Substitutions in an antibody Fv against a DUF6898 protein

The starting design is an antibody Fv with a heavy chain (HC) and a light chain (LC): VH: QVQLVQSGAEVKKPGSSVKVSCKASGYSIIQHSLHWVRQAPGQGLEWMGIIDPFNDDAYYNQRFKGRVTITADESTSTAYMELSSLRSEDTAVYYCAREEKRNNYLEYWGQGTLVTVSS VL: DIVMTQTPLSLSVTPGQPASISCRSSQSLLSSKGINYLHWYLQKPGQSPQLLIYKASNRLSGVPDRFSGSGSGTDFTLKISRVEAEDVGVYYCMQSNQGPETFGQGTKLEIK

Its target is a DUF6898 domain-containing protein from Rhodospirillales: MVGNRAPGKGQTAGNGAGNGVGEVLFEFQRVGSYLKVMAIDPVTATEVSVVGPATGSLELLKRTAISKLQFVLKRDAAKR

Predicted structure:
């Protein structure tokens, strides 16, 4: 999808499902051909971002971002 | 300290392919997207595409669609850009670059890889 | 694609004098959140591009305060209040409001 006008950057709070992840903060930006979502764990200040299709579901991409955040947090905890 | 270190210069014949590597350190490569940008000699900068290494999802400048493939290997912390069906006008320095965490401006750049396409 | 047009394409400046570079976009770079997704880079001879200004007017930490960015929507300006020898190189504006990301054609700054 080329040429889609990106919406502005937004920030919302969401519930992170799964072990060890509670409240997750989100920021997003639509960049025409793709959508970018940042997921932030407020407890650890760990941040991850994902990209997805500009025409795709924001809710689906938020879930993908949570999955990435959970993966990173689990790996970081194992290294301690 | 984020570092992006690219593979060395290459000389290629027209019609062949090139694969440039970009090794990331100072962060987990899956946390943030990587971009590829090229610069022909004496010319400006041209954005080629972006990859999210977590899902191996890539989005390309349509001008390169069909010839460019961007991939990543988390286990080696390395991203790759492959450009096929090379032409003389593909002679350029190729850069990998990482976004600032929350924004889509390019804060960290690799040192560049010169690819020369000549017969 | 959003076309980015820089003027001038070349600039020869006596040290200590000001410099001004214009960047115009074919579409507004102002997001619905009031953020201008316009960034300025300097590429010194033989080096990778380096970020100077992000989101139109924000100086990256470590960039001297003689550099300033201004503008909104479709018209943006980079100013150097007193040009120094280390400022030599090619300046690029870049938009990241709409994919594909695009750069201006560059402005070469030289010392007279």
């Amino acid at each position: 999808m080329v040429g889609n006008r990106a919406p502005g950057k937004g920030q919302t709070a969401g519930n992170g499902a799964g072990n060890g992840v509670g409240e997750v903060l989100f920021e997003f930006q639509r960049v025409g051909s793709y959508l970018k979502v940042m997921a932030i764990d407020p407890v650890t200040a760990t941040e991850v971002s994902v990209v997805g299709p500009a025409t795709g579901s924001l809710e689906l991409l938020k879930r993908t971002a949570i999955s990435k955040l959970q993966f990173v947090l689990k790996r970081d905890a194992a290294k301690r | 300290q984020v570092q992006l270190v690219q593979s060395g210069a290459e000389v290629k014949k027209p019609g062949s392919s090139v694969k440039v590597s970009c090794k990331a350190s100072g962060y987990s490569i899956i946390q943030h997207s990587l971009h590829w940008v090229r610069q022909a000699p004496g010319q400006g900068l041209e954005w080629m595409g972006i990859i999210d290494p977590f899902n191996d999802d890539a989005y390309y400048n349509q001008r390169f669609k069909g010839r460019v493939t961007i991939t990543a290997d988390e286990s080696t912390s390395t991203a790759y850009m492959e450009l096929s069906s090379l032409r003389s006008e593909d002679t350029a320095v190729y850069y990998c670059a990482r976004e600032e965490k929350r924004n889509n401006y390019l804060e960290y750049w690799g040192q560049g890889t010169l690819v020369t396409v000549s017969s | 694609d959003i076309v980015m047009t820089q003027t001038p394409l070349s600039l020869s400046v006596t040290p200590g004098q000001p410099a001004s570079i214009s960047c115009r976009s074919s579409q507004s770079l102002l997001s619905s959140k009031g953020i201008n997704y316009l960034h300025w880079y300097l590429q010194k001879p033989g080096q990778s591009p380096q970020l100077l200004i992000y989101k139109a007017s924000n100086r990256l930490s470590g960039v001297p305060d003689r550099f300033s960015g201004s503008g909104s929507g479709t018209d943006f300006t980079l100013k150097i209040s007193r040009v120094e020898a280390e400022d030599v190189g090619v300046y690029y504006c870049m938009q990241s409001n709409q994919g594909p990301e695009t750069f201006g054609q560059g402005t070469k700054l030289e010392i007279k």

Every verdict on binding comes from a predicted interface, so structures and outcomes alike are computed, not measured. Numbering runs sequentially along each chain. Binder residues carry HC or LC, and all others belong to the target.

CDR-H1 and part of CDR-H2 lie along a target helix bearing Lys68, Phe71 and Arg75. CDR-H3 forms salt bridges with Glu27, Lys36 and Glu47 on the strands, while CDR-H2 and CDR-L3 meet around Tyr34. Each variant is compared with its parent, the best design so far.

What happens with HC Tyr59 to Arg, HC Arg102 to Lys and LC Gly99 to Asp? The tyrosine rests against Tyr34, Val51, Gly52 and Pro53, the arginine pairs with Glu27 and Glu47, and the glycine shares a backbone hydrogen bond with Val31. The variant is a poorer predicted binder, and the parent stays. It cannot be placed reliably on the target. Putting charges beside a largely nonpolar patch may be costly, but no single substitution can be blamed.

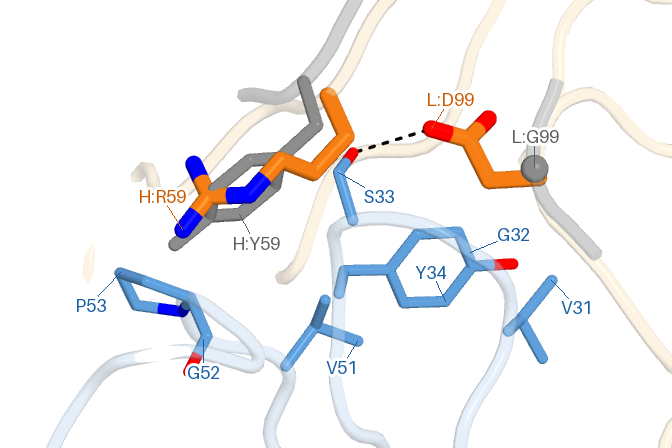
HC Tyr59 to Arg and LC Gly99 to Asp near Val31, Tyr34 and Val51, with old side chains gray, new ones orange and target residues blue. In every panel, a dashed line is a polar contact in that particular model; only those that persist from model to model count as bonds in the text.

How about HC Ile30 to Asp, HC Gln31 to Ile and HC Glu100 to Ser? The original isoleucine leans on Phe71 and bonds through its backbone to Lys68, the glutamine meets Val72, and the glutamate grazes Lys36. This is a better predicted binder and becomes the parent. HC Asp30 trades Phe71 for a salt bridge to Arg75, and HC Ser100 makes no lasting contact. HC Ile31 nestles against Val48 and Val72, with backbone hydrogen bonds to Ser49 and Lys68. A nonpolar side chain plausibly suits those valines, though its share of the gain is unknown.

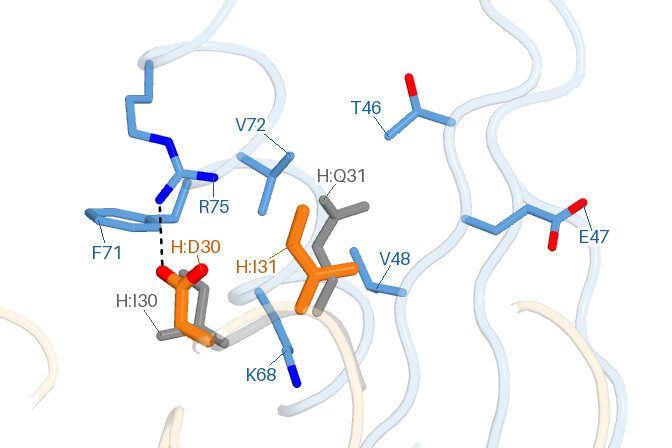
HC Gln31 to Ile and HC Ile30 to Asp beside Val48, Phe71, Val72 and Arg75.

What follows from HC Asp30 to Ile, HC Lys101 to Ile and LC Lys33 to Asn? The aspartate pairs with Arg75, HC Lys101 skims Met38 and Glu47, and LC Lys33 just reaches Phe28. A better predicted binder results, and all three substitutions are kept. HC Ile30 recovers Phe71, and LC Asn33 brushes Pro7. HC Ile101 settles against Glu47 and Val48, and its backbone and that of HC Ser100 hydrogen-bond to Lys36. Closer seating of CDR-H3 is one likely contributor.

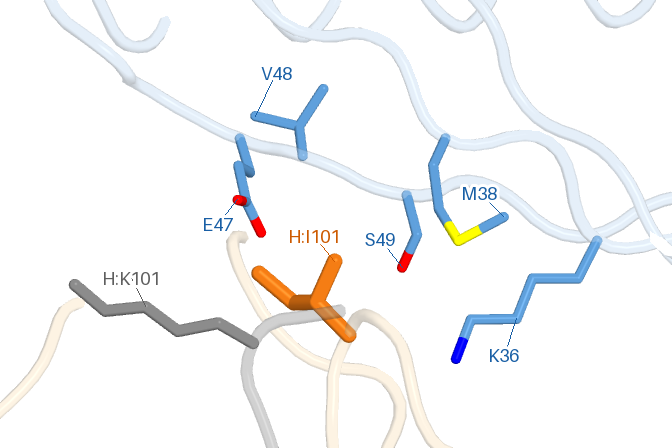
HC Lys101 to Ile near Lys36, Met38, Glu47 and Val48.

What do HC Ile50 to Asp, HC Glu99 to Thr and HC Ile101 to Val do? In the parent, the first contacts Tyr34, the second forms a salt bridge with Lys36, and the third lies against Glu47 and Val48. They make a poorer predicted binder and are dropped. The valine keeps its neighbors, but the aspartate and threonine find no stable partners. The Fv shifts, and HC Asp52 loses its hydrogen bond to the Val51 backbone. Giving up both a nonpolar contact and a charge pair probably hurts.

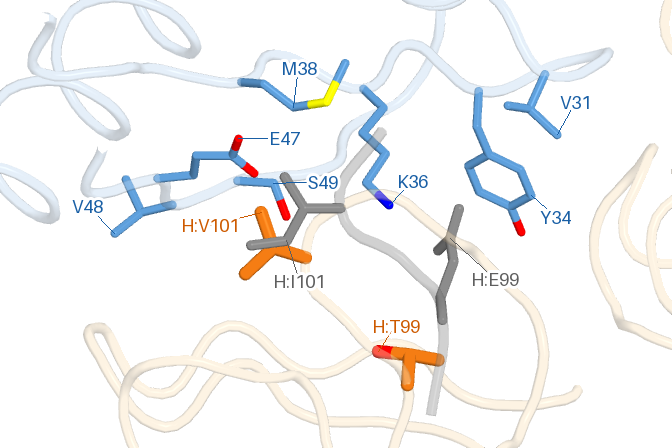
HC Ile101 to Val and HC Glu99 to Thr with Tyr34, Lys36, Glu47 and Val48.

And HC Ile101 to Trp alone? Besides touching Glu47 and Val48, the isoleucine bonds through its backbone to Lys36. Tryptophan gives a poorer predicted binder, so isoleucine stays. The new ring meets Val72 instead, and the Fv moves. Although the light chain gains hydrogen bonds to Glu27 and Gln29, HC Ser100 loses Lys36 and HC Arg102 loses its salt bridge to Glu27. The ring seems too bulky for the original seat.

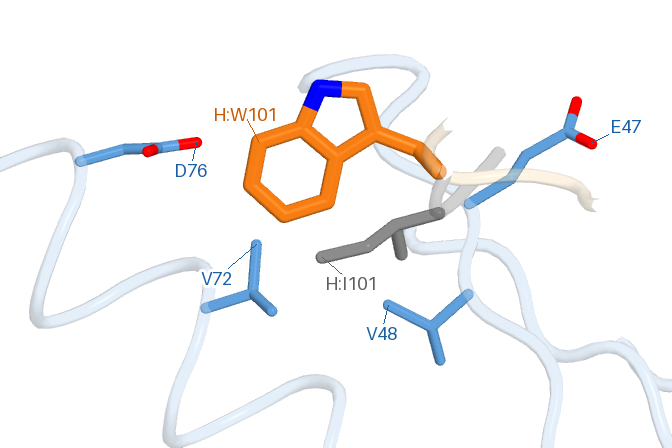
HC Ile101 to Trp near Glu47, Val48 and Val72, with the old binder laid onto the new pose.

What comes of HC Ile31 to Asp, HC Asp52 to Val and HC Phe54 to His? The isoleucine touches Val72, HC Asp52 links Lys68 and the Val51 backbone, and the phenylalanine lies along Ser67, Lys68 and Phe71. The result is a far poorer predicted binder and is discarded. No dependable arrangement of the complex emerges. Presumably the helix loses nonpolar cover just as Lys68 loses its charge partner.

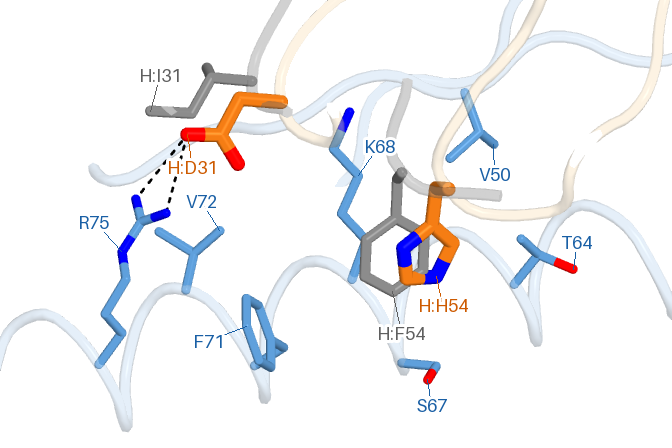
HC Phe54 to His and HC Ile31 to Asp by Ser67, Lys68, Phe71 and Val72.

Where do HC Phe54 to Tyr and LC Ser96 to Ile lead? The phenylalanine sits on the helix, and the serine only grazes Val31. Predicted binding is about the same, and the parent is retained. HC Tyr54 stays on the helix and hydrogen-bonds to the Ser67 backbone, while LC Ile96 makes a backbone bond with Gly32. Elsewhere HC Glu99 gains a bond to Tyr34, but HC Tyr59 and LC Glu101 lose contacts with it, so gains and losses may cancel.

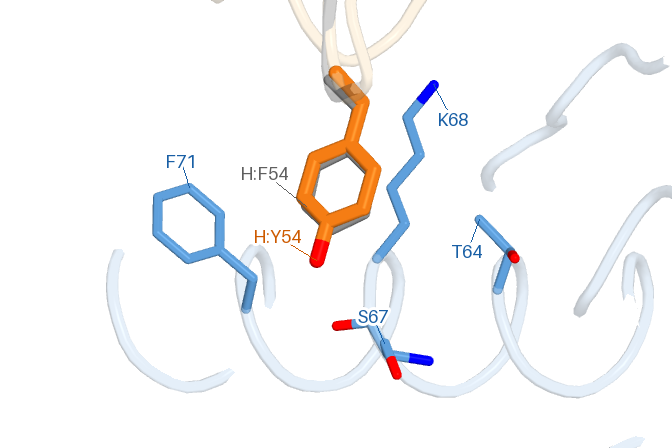
HC Phe54 to Tyr among Thr64, Ser67, Lys68 and Phe71.

What is the effect of LC Glu101 to Tyr? The glutamate hydrogen-bonds to Tyr34. This single substitution yields a better predicted binder and is carried forward. The new tyrosine merely brushes Val31 and Tyr34, so the contacts do not explain the gain. Removing a charge beside this nonpolar patch may help.

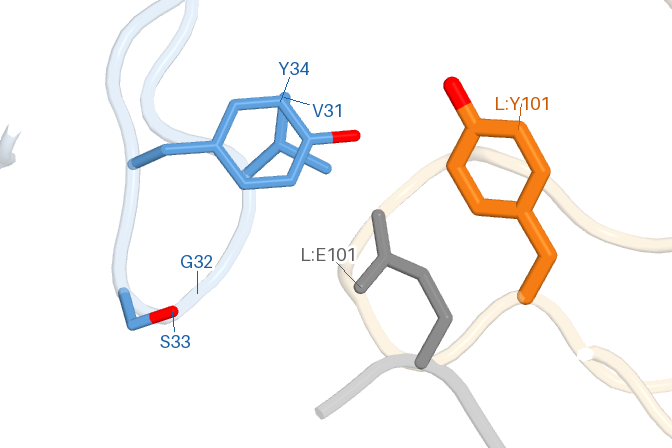
LC Glu101 to Tyr next to Val31 and Tyr34.

How does HC Asp57 to Glu fare? The aspartate is in faint contact with Val51, Gly52 and Pro53. The variant is a better predicted binder and takes over as parent. Glutamate carries the same charge one carbon farther out, yet only skims Val51 and Pro53, leaving the reason unclear.

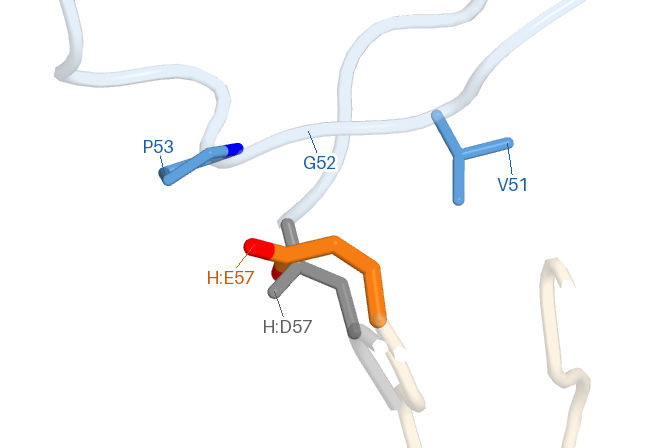
HC Asp57 to Glu beside Val51, Gly52 and Pro53.

What about HC Ile101 to Leu? In this parent the isoleucine fits against Met38, Glu47 and Val48, with its backbone bonded to Lys36. With leucine the Fv is a poorer predicted binder, and the change is not kept. The Met38 contact disappears while the others remain. Since the two side chains are isomers, the position of the branch appears to matter.

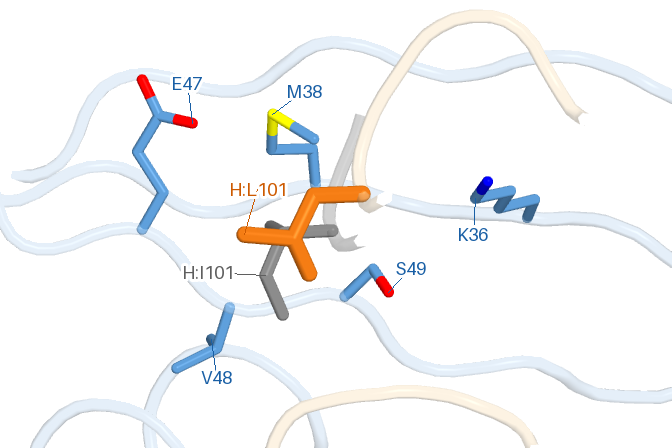
HC Ile101 to Leu with Lys36, Met38, Glu47 and Val48.

What if HC Ile31 to Trp, HC His35 to Phe and LC Gly99 to Phe come together? The isoleucine contacts Val72 and Lys68, the histidine hardly reaches Tyr34, and the glycine grazes Val31 and Gly32. This is a comparable predicted binder, so the parent stands. HC Trp31 meets Val72 and Asp76, LC Phe99 covers Val31, Tyr34 and Val51, and HC Phe35 has no regular partner. The added contact may be offset by losses, as HC Ile50 leaves Tyr34 and the hydrogen bonds from HC Ile30 to Lys68 and HC Asp52 to Val51 break.

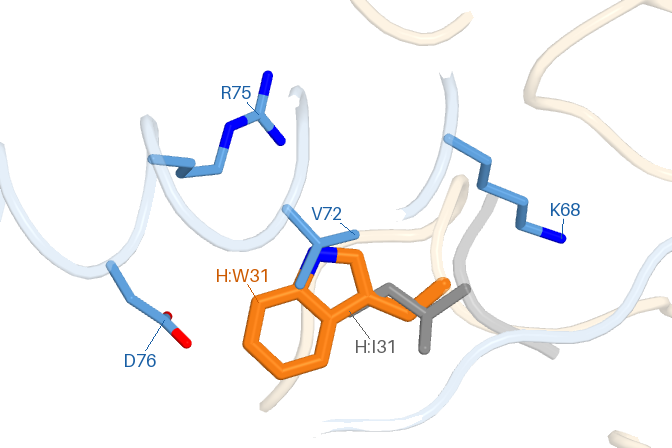
HC Ile31 to Trp near Lys68, Val72, Arg75 and Asp76.

How do HC Ser28 to Thr and LC Gly99 to Ile turn out? The serine hydrogen-bonds to Arg75, and the glycine sits loosely by Val31 and Gly32. Together they produce a better predicted binder, the new parent. HC Thr28 keeps the bond and adds contact with Phe71, LC Ile99 presses against Val31 and Tyr34, and HC Glu57 closes onto Val51 and Gly52. Both substitutions add carbon beside nonpolar surface, and either could account for the gain.

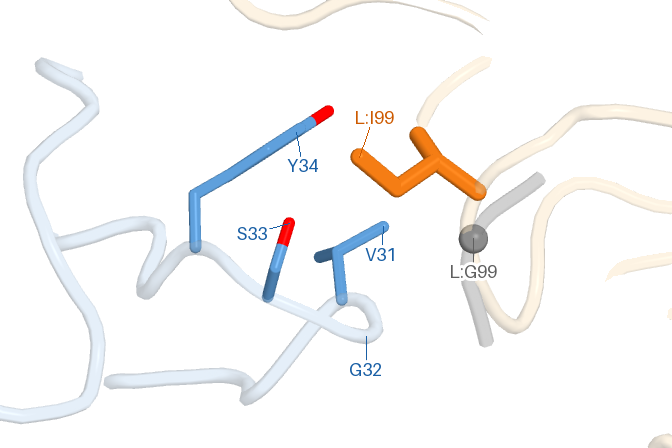
LC Gly99 to Ile alongside Val31, Gly32, Ser33 and Tyr34.

What changes with HC Tyr59 to Trp, HC Arg102 to Lys and LC Asn97 to His? The tyrosine covers Tyr34 and Val51 and hydrogen-bonds to the Gly52 backbone. The arginine touches Met38 while pairing with Glu27 and Glu47, and the asparagine skims Gln29, Arg30 and Val31. The variant, a poorer predicted binder, is set aside. Tryptophan reaches Pro53 but gives up Val51 and the hydrogen bond, lysine keeps both salt bridges but loses Met38, and histidine stays peripheral. Either heavy-chain substitution could plausibly be responsible.

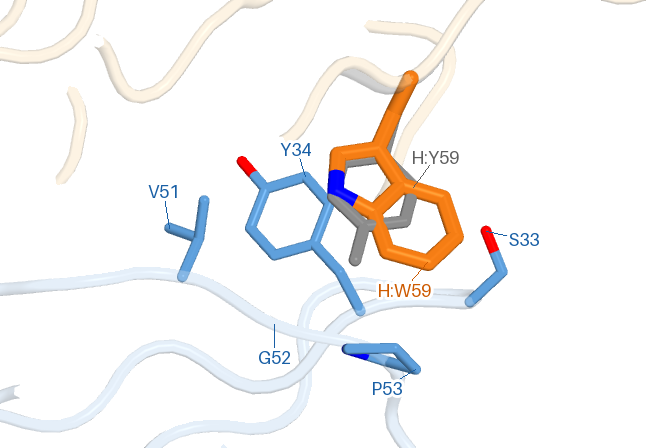
HC Tyr59 to Trp by Tyr34, Val51, Gly52 and Pro53.

What of HC Glu57 to Leu with LC Tyr101 to Met? The glutamate rests on Val51 and Gly52, and the tyrosine brushes Val31 and Tyr34. Predicted binding is essentially unchanged, and neither is adopted. Both new residues make only light contact, while HC Asp52 loses its salt bridge to Lys68. The contacts do not explain why that loss is tolerated.

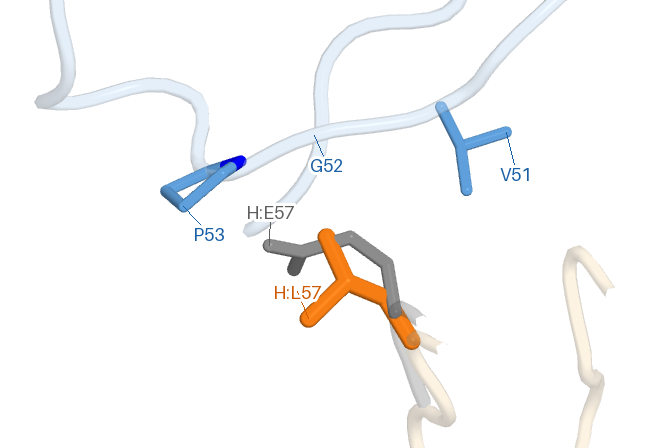
HC Glu57 to Leu near Val51, Gly52 and Pro53.

How does the Fv respond to HC Asp52 to Tyr, HC Glu57 to Ser and HC Asn103 to Glu? The aspartate links Val51 and Lys68, HC Glu57 lies on Val51 and Gly52, and the asparagine has no persistent contact. It becomes a far poorer predicted binder, and the parent remains. Its placement on the target is uncertain. A large neutral ring probably cannot do the aspartate's job, though the other substitutions may contribute.

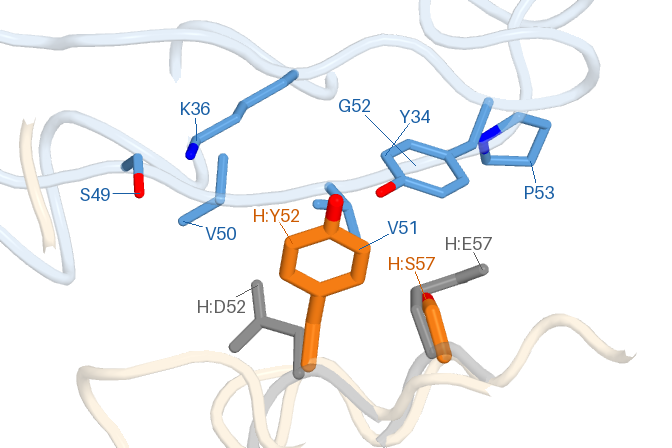
HC Asp52 to Tyr and HC Glu57 to Ser near Tyr34, Val51 and Gly52, with the variant laid onto the parent's pose.

The best design overall carries HC Ser28 to Thr, HC Gln31 to Ile, HC Asp57 to Glu, HC Glu100 to Ser, HC Lys101 to Ile, LC Lys33 to Asn, LC Gly99 to Ile and LC Glu101 to Tyr. It is a far better predicted binder than the start, with a confidently modelled interface.

Its sequence is: VH: QVQLVQSGAEVKKPGSSVKVSCKASGYTIIIHSLHWVRQAPGQGLEWMGIIDPFNDEAYYNQRFKGRVTITADESTSTAYMELSSLRSEDTAVYYCARESIRNNYLEYWGQGTLVTVSS VL: DIVMTQTPLSLSVTPGQPASISCRSSQSLLSSNGINYLHWYLQKPGQSPQLLIYKASNRLSGVPDRFSGSGSGTDFTLKISRVEAEDVGVYYCMQSNQIPYTFGQGTKLEIK

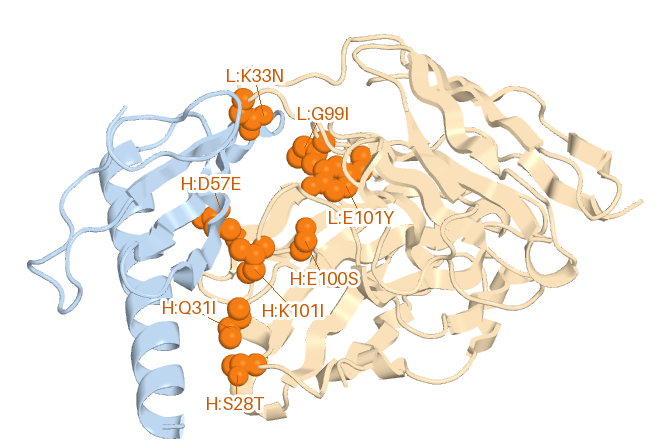
The final complex, with the target pale blue, the binder pale orange and side chains that differ from the start as orange spheres.

What does this target want from a binder? The predictions favor medium-sized nonpolar side chains around well-placed charges. Along the helix, that means HC Thr28 bonding to Arg75, HC Ile30 and HC Ile31 against Phe71 and Val72, and an aromatic ring such as HC Phe54. Around Val31, Tyr34 and Val51, they favor HC Ile50, HC Tyr59 and LC Ile99, with neutral LC Tyr101 preferred to glutamate and HC Glu57 to aspartate. HC Ile101 suits the surface at Met38, Glu47 and Val48. The charge pairs to keep are HC Asp52 with Lys68, HC Glu99 with Lys36, and HC Arg102 with Glu27 and Glu47.

The predictions disfavor leucine or tryptophan in place of HC Ile101. Less certainly, because the substitutions come in groups, they argue against swapping HC Ile50 or HC Tyr59 for charged residues, and against replacing HC Asp52, which is missing from both of the far poorer predicted binders.